The target is the bacterial small ribosomal subunit protein bS6.

Target sequence: MNIYEMMFILDPELGKEEQEKLLSRLDMIVKRGEGETFRLDDLGNRQLAYKINKKARGHYFLGYIEGPGAMLSEIEHFLRIDENVLRFILVKQDEKATREDFLKAKAEEKPAAEAAVVEEKPAEAEASVEKTEEEAAE

Starting minibinder sequence: QRERLRRELREVERELRANLRDPRPARRLIARLREVGREMGDDGESRGEFRYRVSRLIRAILMSPEPLDEEAAEALIEVFERAQ

Predicted structure:
């Protein structure tokens, strides 16, 4: 079982009802892959660093899921196909990480975005990356 | 030599994160990032590590409240898409 950070950006013009349907479908796909979404943050509408499909803004979500690496293929497929998803990223977390680490980090993260950057576990993340890439079966 | 390239990749990532707002260093670092990815080769382990590091950079940029220089952003997105 692995922990993944899942960030995705939705069309900023997507209605609330359609947004909720998308999020519900994504959660169902995670569960179908024997995973669980244990944190999902609505980061709101934000300026994009670069236009995507001629859009300058996006609606950001940051989620954390736990599950087997095999679940990723269907999740990535869904996020890639859905026209309302402007961009997505899945990042495997350190093999030593637990759900509690990310629940605590959320509480501490609100006052300092640099606290997330100070995570600075590039060496640990490097090891996790090798694990993720092999399991993701690219 | 592989360890050397891994270390260089980590250094490029770190420097790029620190210089996201400065277009000239950012463009040079992205060019170096592309070259490191090419030198690491196409075997599954190397592509995995490169893809991971590039994904972390894209995440950092998307979480940043400050926009990148347009040319730098385009170059980095191209690197990200090729790593997929």
């Amino acid at each position: 079982m692995n922990i993944y950070e899942m960030m995705f950006i939705l069309d900023p013009e997507l209605g609330k009802e359609e947004q909720e349907k998308l999020l519900s479908r994504l959660d169902m796909i995670v569960k179908r892959g024997e995973g669980e979404t244990f944190r999902l943050d609505d980061l709101g509408n934000r300026q994009l660093a670069y236009k995507i499909n001629k859009k300058a803004r996006g609606h950001y979500f940051l989620g954390y899921i736990e599950g087997p690496g095999a679940m990723l293929s269907e999740i990535e497929h869904f996020l890639r196909i859905d026209e309302n998803v402007l961009r997505f990223i899945l990042v495997k977390q350190d093999e030593k990480a637990t759900r509690e680490d990310f629940l605590k980090a959320k509480a501490e993260e609100k006052p300092a975005a640099e606290a997330a950057v100070v995570e600075e576990k590039p060496a640990e993340a490097e090891a996790s990356v090798e694990k993720t890439e092999e399991e993701a079966a690219e | 030599q592989r360890e050397r390239l891994r270390r260089e990749l980590r250094e490029v990532e770190r420097e790029l994160r620190a210089n996201l707002r400065d277009p000239r260093p950012a463009r040079r670092l992205i060019a170096r990032l592309r070259e490191v990815g090419r030198e690491m080769g196409d075997d599954g382990e190397s592509r995995g590590e490169f893809r991971y590091r590039v994904s972390r950079l894209i995440r950092a940029i998307l979480m940043s409240p400050e926009p990148l220089d347009e040319e730098a952003a385009e170059a980095l997105i191209e690197v990200f898409e090729r790593a997929q």

Every structure and binding effect described here is a computed prediction, not a measurement.

Round 1 applies L62->G/E74->N to the binder's third and fourth helices. The starting design has no reliable pose on the target, so neither residue has assignable contacts. The variant ranks worse. Its placement is also uncertain, and the two swaps cannot be separated, although glycine generally costs a helix both stability and packing surface.

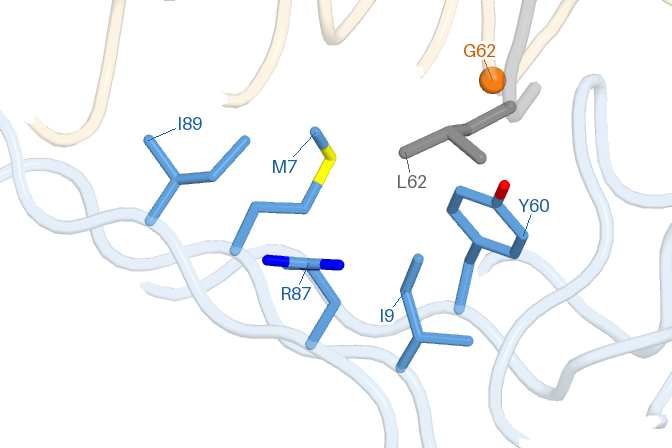
L62->G near target M7, I9, Y60, R87 and I89, with the old side chain gray, the new one orange and target residues blue. Throughout, dashed lines are the polar contacts of just the one model drawn; the text counts only contacts that most of the models share.

Round 2 tests R56->Q in the third helix, again with no known contacts. The ranking is essentially unchanged. Removing this positive charge leaves the pose unresolved, and the starting design remains the running best.

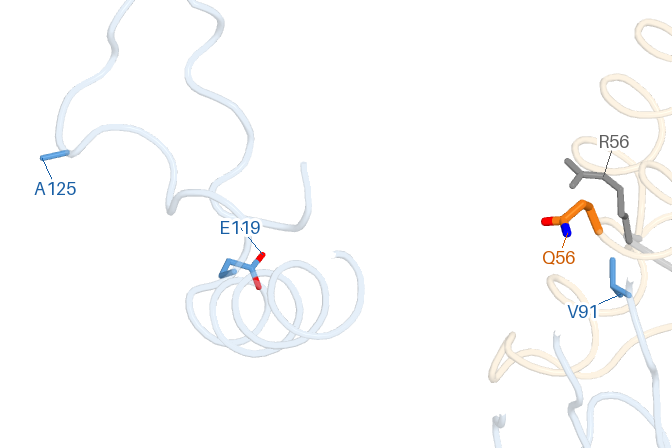
R56->Q with target V91, E119 and A125.

Round 3 combines R56->Q/R59->M/P67->E/L68->F in the third helix and the following loop, where the old residues have no defined partners. The predicted effect is negative. No dependable pose emerges to explain it, though R56->Q alone was neutral, which points toward the other swaps.

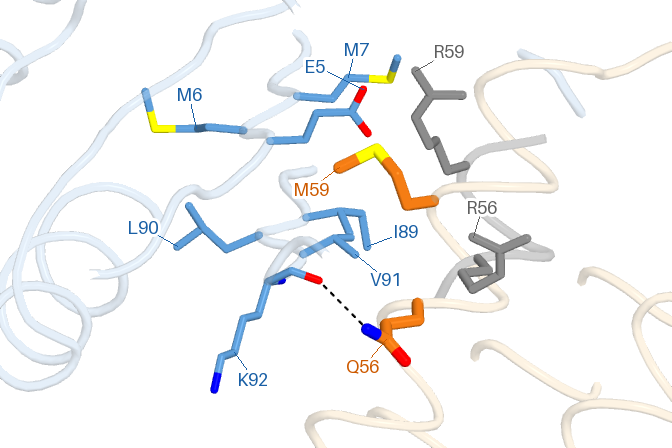
R59->M and R56->Q with target E5, M7, I89 and V91.

Round 4 makes P25->R, replacing a second-helix proline that has no assignable contacts. The design ranks better and becomes the running best, now with a defined pose. R25 has no steady contact with the target, so the benefit is probably indirect, perhaps because arginine suits a helix better than proline does.

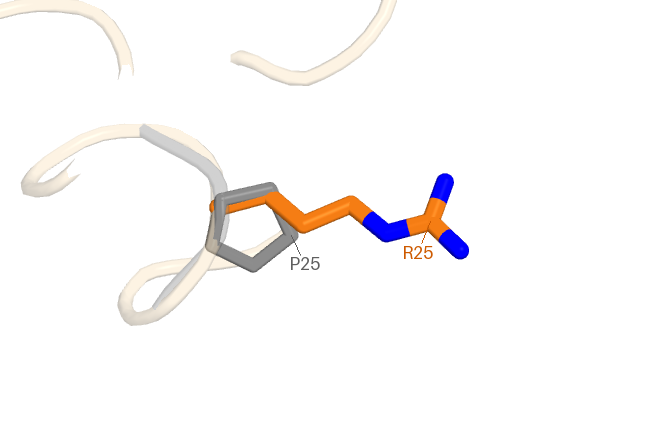
P25->R, with the old binder superimposed on the new pose and no target residue close enough to draw.

In round 5, E66->N changes a loop residue that grazes target A49. The swap is predicted to destabilize the complex. The pose becomes uncertain again, which so light a contact does not readily explain. The loop's shape or charge may be involved.

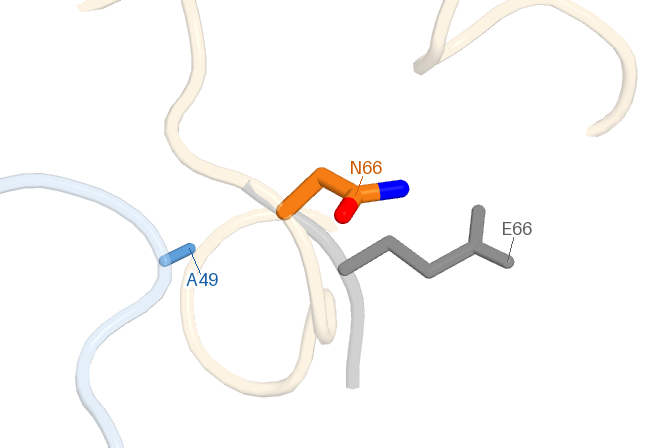
E66->N, superimposed on the earlier pose, with target A49.

Round 6 tests R59->M alone. This third-helix arginine lies against target E5 and M7 and forms a salt bridge with E5. The modelled interface deteriorates, and the binder can no longer be placed reliably. Methionine keeps a long chain for packing but cannot pair with a carboxylate, so the positive charge probably matters here.

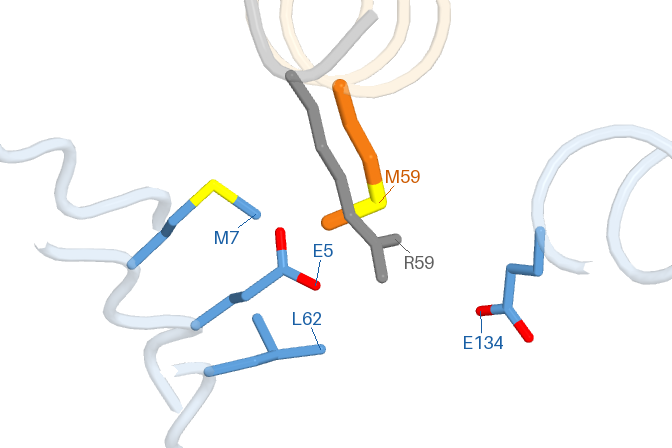
R59->M, superimposed on the earlier pose, with target E5 and M7.

Round 7 introduces R17->K/L62->V/E66->R/L68->F. Binder R17, in the first helix, has no lasting target contact, while L62 rests on target M7 and I9 and makes a backbone hydrogen bond to Y60. In the loop, E66 brushes target A49, and L68 packs against that alanine and bonds to it backbone to backbone. The variant ranks worse and has no trustworthy pose. The shorter, branched valine may fill the hydrophobic site poorly, but no single swap is isolated.

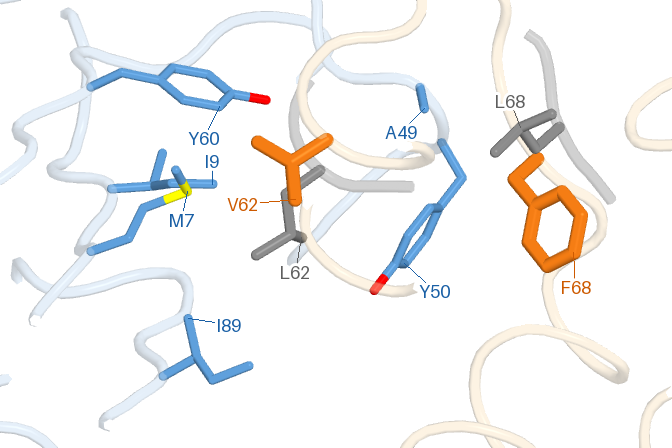
L62->V and L68->F, superimposed on the earlier pose, with target M7, I9, A49 and Y60.

Round 8 makes I61->V/L68->W/I77->G/F80->E. Binder I61 lightly touches target A49 and Y50, and L68 holds A49. In the fourth helix, I77 grazes target Y50 and R87, and F80 lies on I89. The predicted effect is neutral, and the running best stays. In a shifted pose, V61 packs on target Y50, W68 keeps the A49 contacts, G77 has no steady partner, and E80 forms a salt bridge with R87. Binder E74 loses its own bridge to R87 and E70 leaves Y50, so gains and losses may cancel.

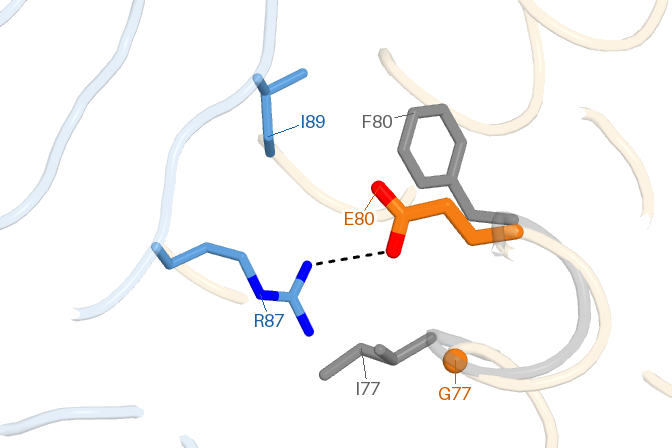
F80->E and I77->G, with the old binder superimposed on the new pose, beside target R87 and I89.

Round 9 tries I77->M at the position that only skims target Y50 and R87. This swap is predicted to stabilize the complex and is carried forward. The pose shifts, and M77 packs against target R87. Methionine's longer, flexible chain probably reaches the arginine more easily than branched isoleucine does.

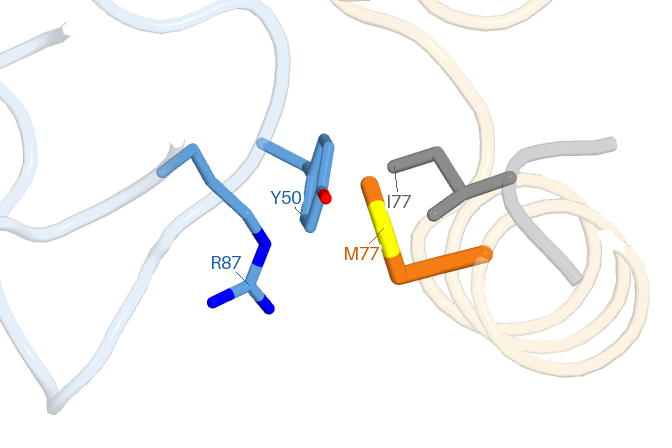
I77->M with target Y50 and R87.

Round 10 applies A73->G to a fourth-helix alanine that sits against target Y50. The design ranks worse. G73 hardly reaches the ring, binder I61 and E70 lose their packing on Y50, and binder L62 loses target R87. In this setting the methyl group seems to support the surrounding contacts, and glycine may also loosen the helix.

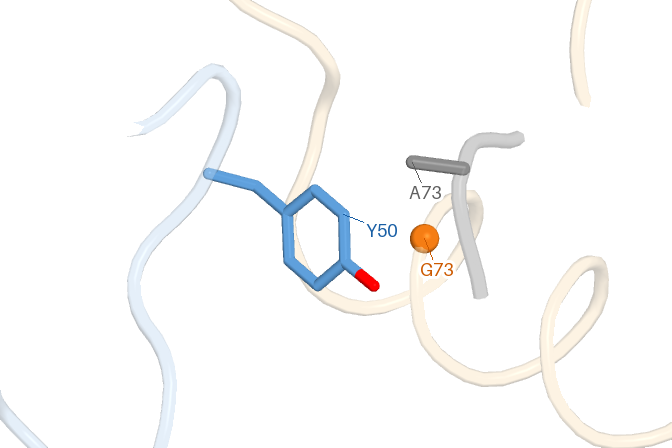
A73->G with target Y50.

Round 11 pairs R59->K/L68->I. Binder R59 packs and forms a salt bridge with target E5, and L68 has its packing and backbone bond with A49. The modelled interface improves, and both swaps enter the running best. With a shift in pose, K59 keeps the bridge and lies against target E5, M7 and I89, while I68 preserves the A49 contacts. Lysine supplies the charge that methionine lacked, and its broader packing is a plausible source of the gain, though neither swap is tested alone.

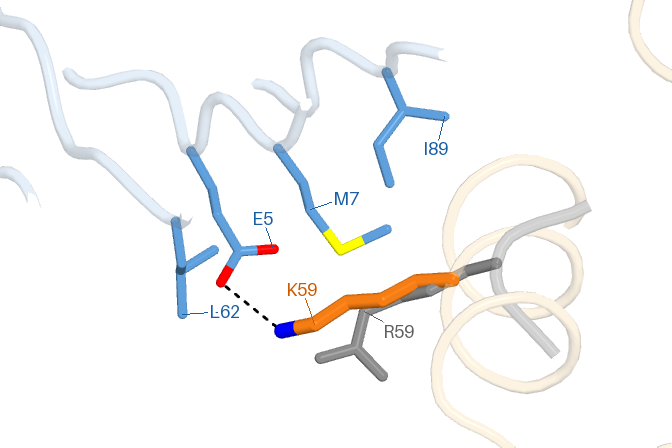
R59->K with target E5, M7 and I89.

Round 12 tests R10->F/A18->V/S64->R/M77->F. The first-helix residues R10 and A18 have no persistent target contacts, loop residue S64 brushes target A49, and M77 rests on R87. The predicted effect is strongly negative. F10 and V18 gain no steady partners, R64 grazes target R46, and F77 packs on Y50 and R87. The pose moves, separating binder I61 from Y50 and binder L62 from R87. The rigid ring at 77 may displace its neighbors, or R64 may be repelled by R46, but the cause is unresolved.

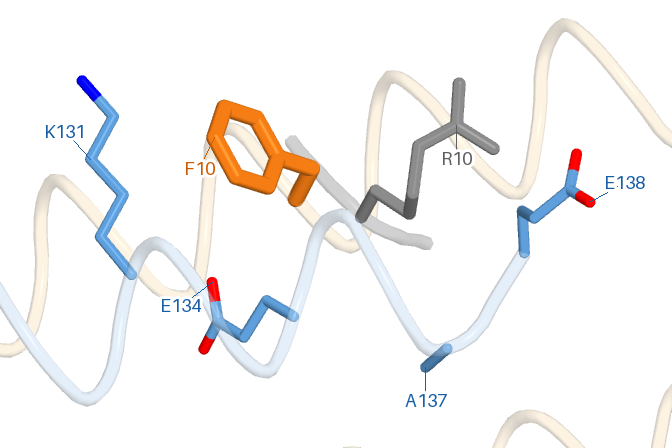
R10->F with target K131, E134, A137 and E138.

Round 13 returns to R56->Q, where the arginine has no stable target contact. The ranking stays about level, and the swap is not kept. Q56 just reaches target V91, and a pose shift brings binder L62 against Y50. Position 56 appears peripheral, consistent with round 2.

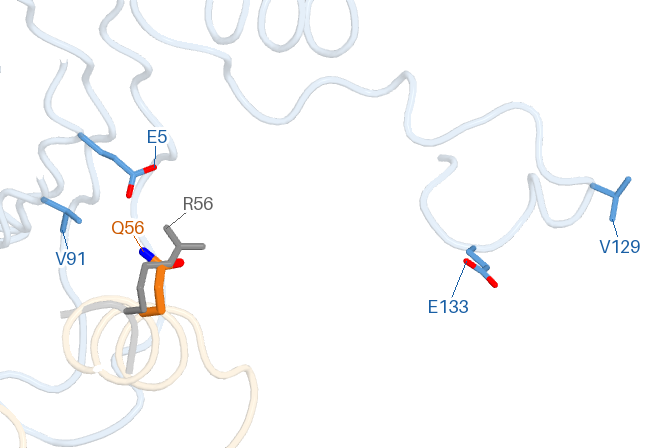
R56->Q with target E5, V91, V129 and E133.

Round 14 combines D22->N/R56->Q/E70->K/A72->V. Of the old residues, only E70, in the fourth helix, touches the target, lightly at Y50. The variant ranks better, and all four swaps are retained. K70 packs on target Y50, the other three make no steady contacts, and binder L62 loses R87 as the pose shifts. Lysine's hydrocarbon chain suits an aromatic ring and could explain the gain, although indirect effects of the other swaps remain possible.

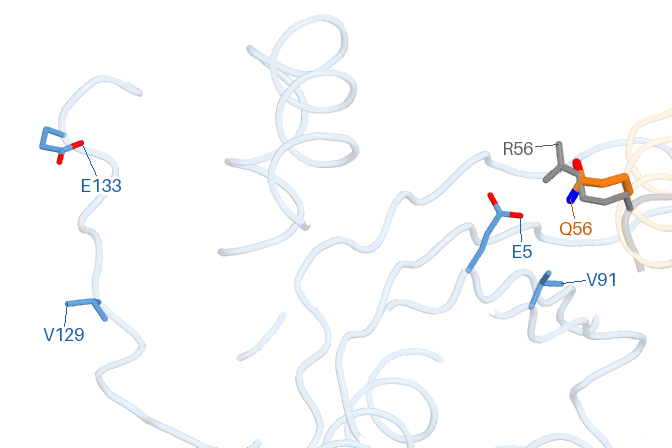
R56->Q with target E5, V91, V129 and E133.

In round 15, G48->D replaces a third-helix glycine with no consistent target contact. The predicted effect is positive, giving a new running best. D48 forms a salt bridge with target K92, and binder R51 gains a hydrogen bond to the backbone of target L90. The added charge pair probably anchors this end of the helix to the target's strand.

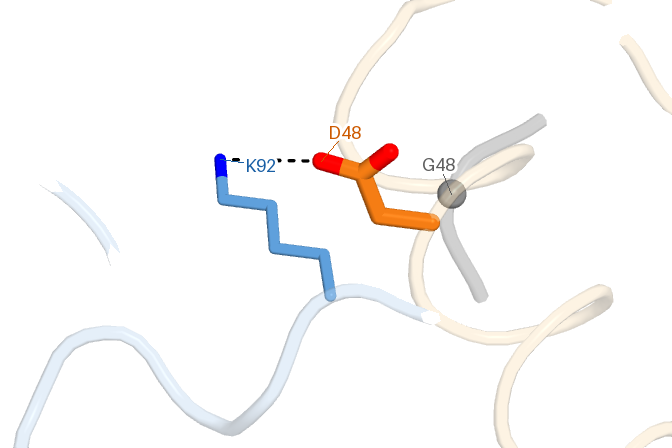
G48->D with target K92.

Round 16 makes G37->L at a second-helix position with no steady target partner. The design ranks about the same and is not adopted. L37 also stays out of the interface, which probably explains the lack of effect, even though binder L62 picks up contact with target Y50.

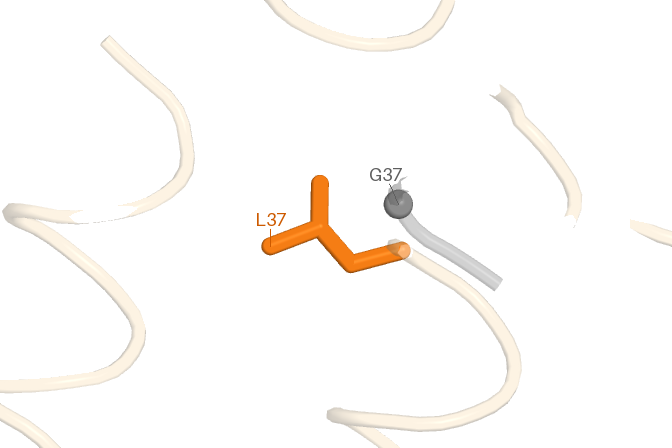
G37->L, with no target residue close enough to draw.

Round 17 applies D48->A/Y52->F/F80->Y/Q84->K. Binder D48 pairs with target K92, Y52 lies on V91, F80 covers I89 and V91, and the terminal Q84 brushes E76. Together the swaps are predicted to destabilize the complex. A48 loses the salt bridge, and binder R51 loses its bond to target L90. F52 stays on V91, while Y80 keeps I89 and bonds to the L90 backbone but leaves V91. K84 bridges to target E76, yet sits near the like charge of target R80. Given round 15, the lost K92 bridge is a likely contributor.

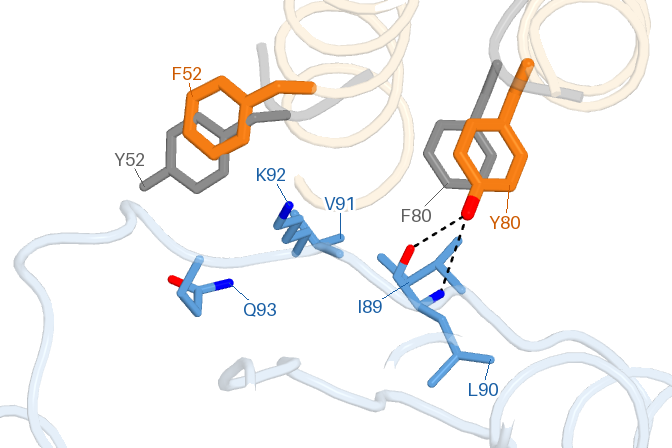
F80->Y and Y52->F with target I89, L90, V91 and K92.

Round 18 introduces E13->Q/S55->A/I61->V/A73->G. Binder E13, in the first helix, has no lasting target contact, S55 in the third helix rests on target V91, and I61 and A73 both pack on Y50. The modelled interface improves, and all four swaps are kept. The pose shifts, with A55 against target I89 and V91, V61 still on Y50, G73 only grazing it, and Q13 without a partner. Binder E74 gains packing and a hydrogen bond with Y50, while R51 loses its bond to L90. Alanine probably suits the nonpolar strand surface better than serine. A73->G was unfavorable alone in round 10, so either the other swaps outweigh its cost or the altered setting accommodates it.

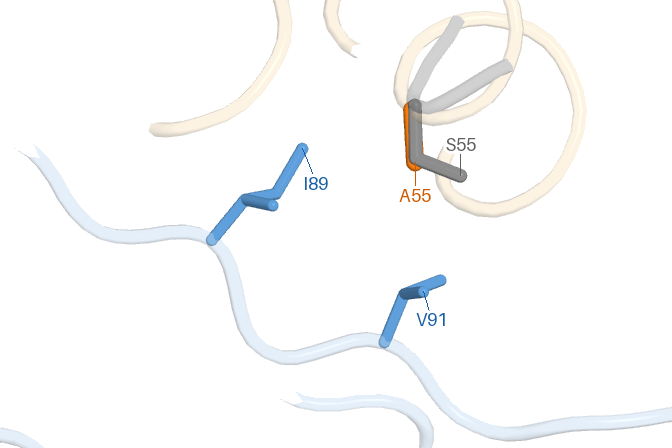
S55->A with target I89 and V91.

The round 18 design is the overall best. It ranks far better than the start and has a confidently predicted interface.

Final sequence: QRERLRRELREVQRELRANLRNPRRARRLIARLREVGREMGDDGESRDEFRYRVAQLIKAVLMSPEPIDKEVGEALMEVFERAQ

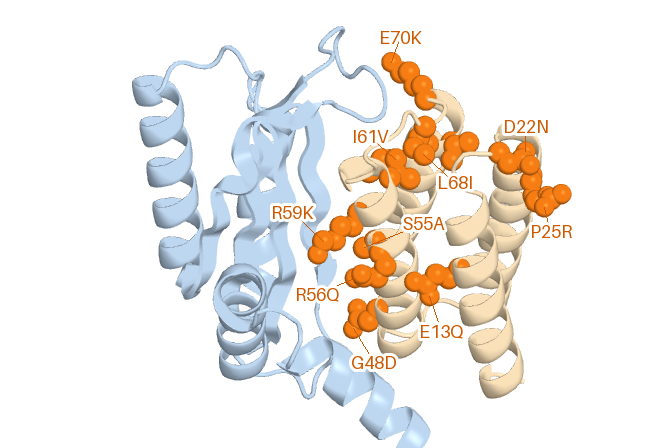
The final complex, with the target pale blue, the binder pale orange and side chains that differ from the start as orange spheres.

For this target, the predictions favor a nonpolar face on the binder's third and fourth helices. Binder Y52, A55, I58 and F80 together cover target I89 and V91. Binder L62 packs on target M7, I9 and R87 and makes a backbone bond to Y60, while M63 lies on M7, R46 and Y60. Target Y50 is met by binder V61, K70 and E74, and flexible methionine at 77 fits against target R87. The loop's backbone bond from position 68 to target A49 is compatible with leucine, isoleucine or tryptophan.

Around this face, the predictions favor complementary charges: an acid at binder position 48 for target K92, a base at 59 for E5, and glutamate at 74, which pairs with R87 in the final model. They disfavor neutralizing position 59, proline at 25, asparagine at 66, and glycine at 73 as a lone swap. With less certainty, because these swaps came in groups, they also argue against shrinking L62, removing the acid at 48, or placing bulky residues at 64 and 77.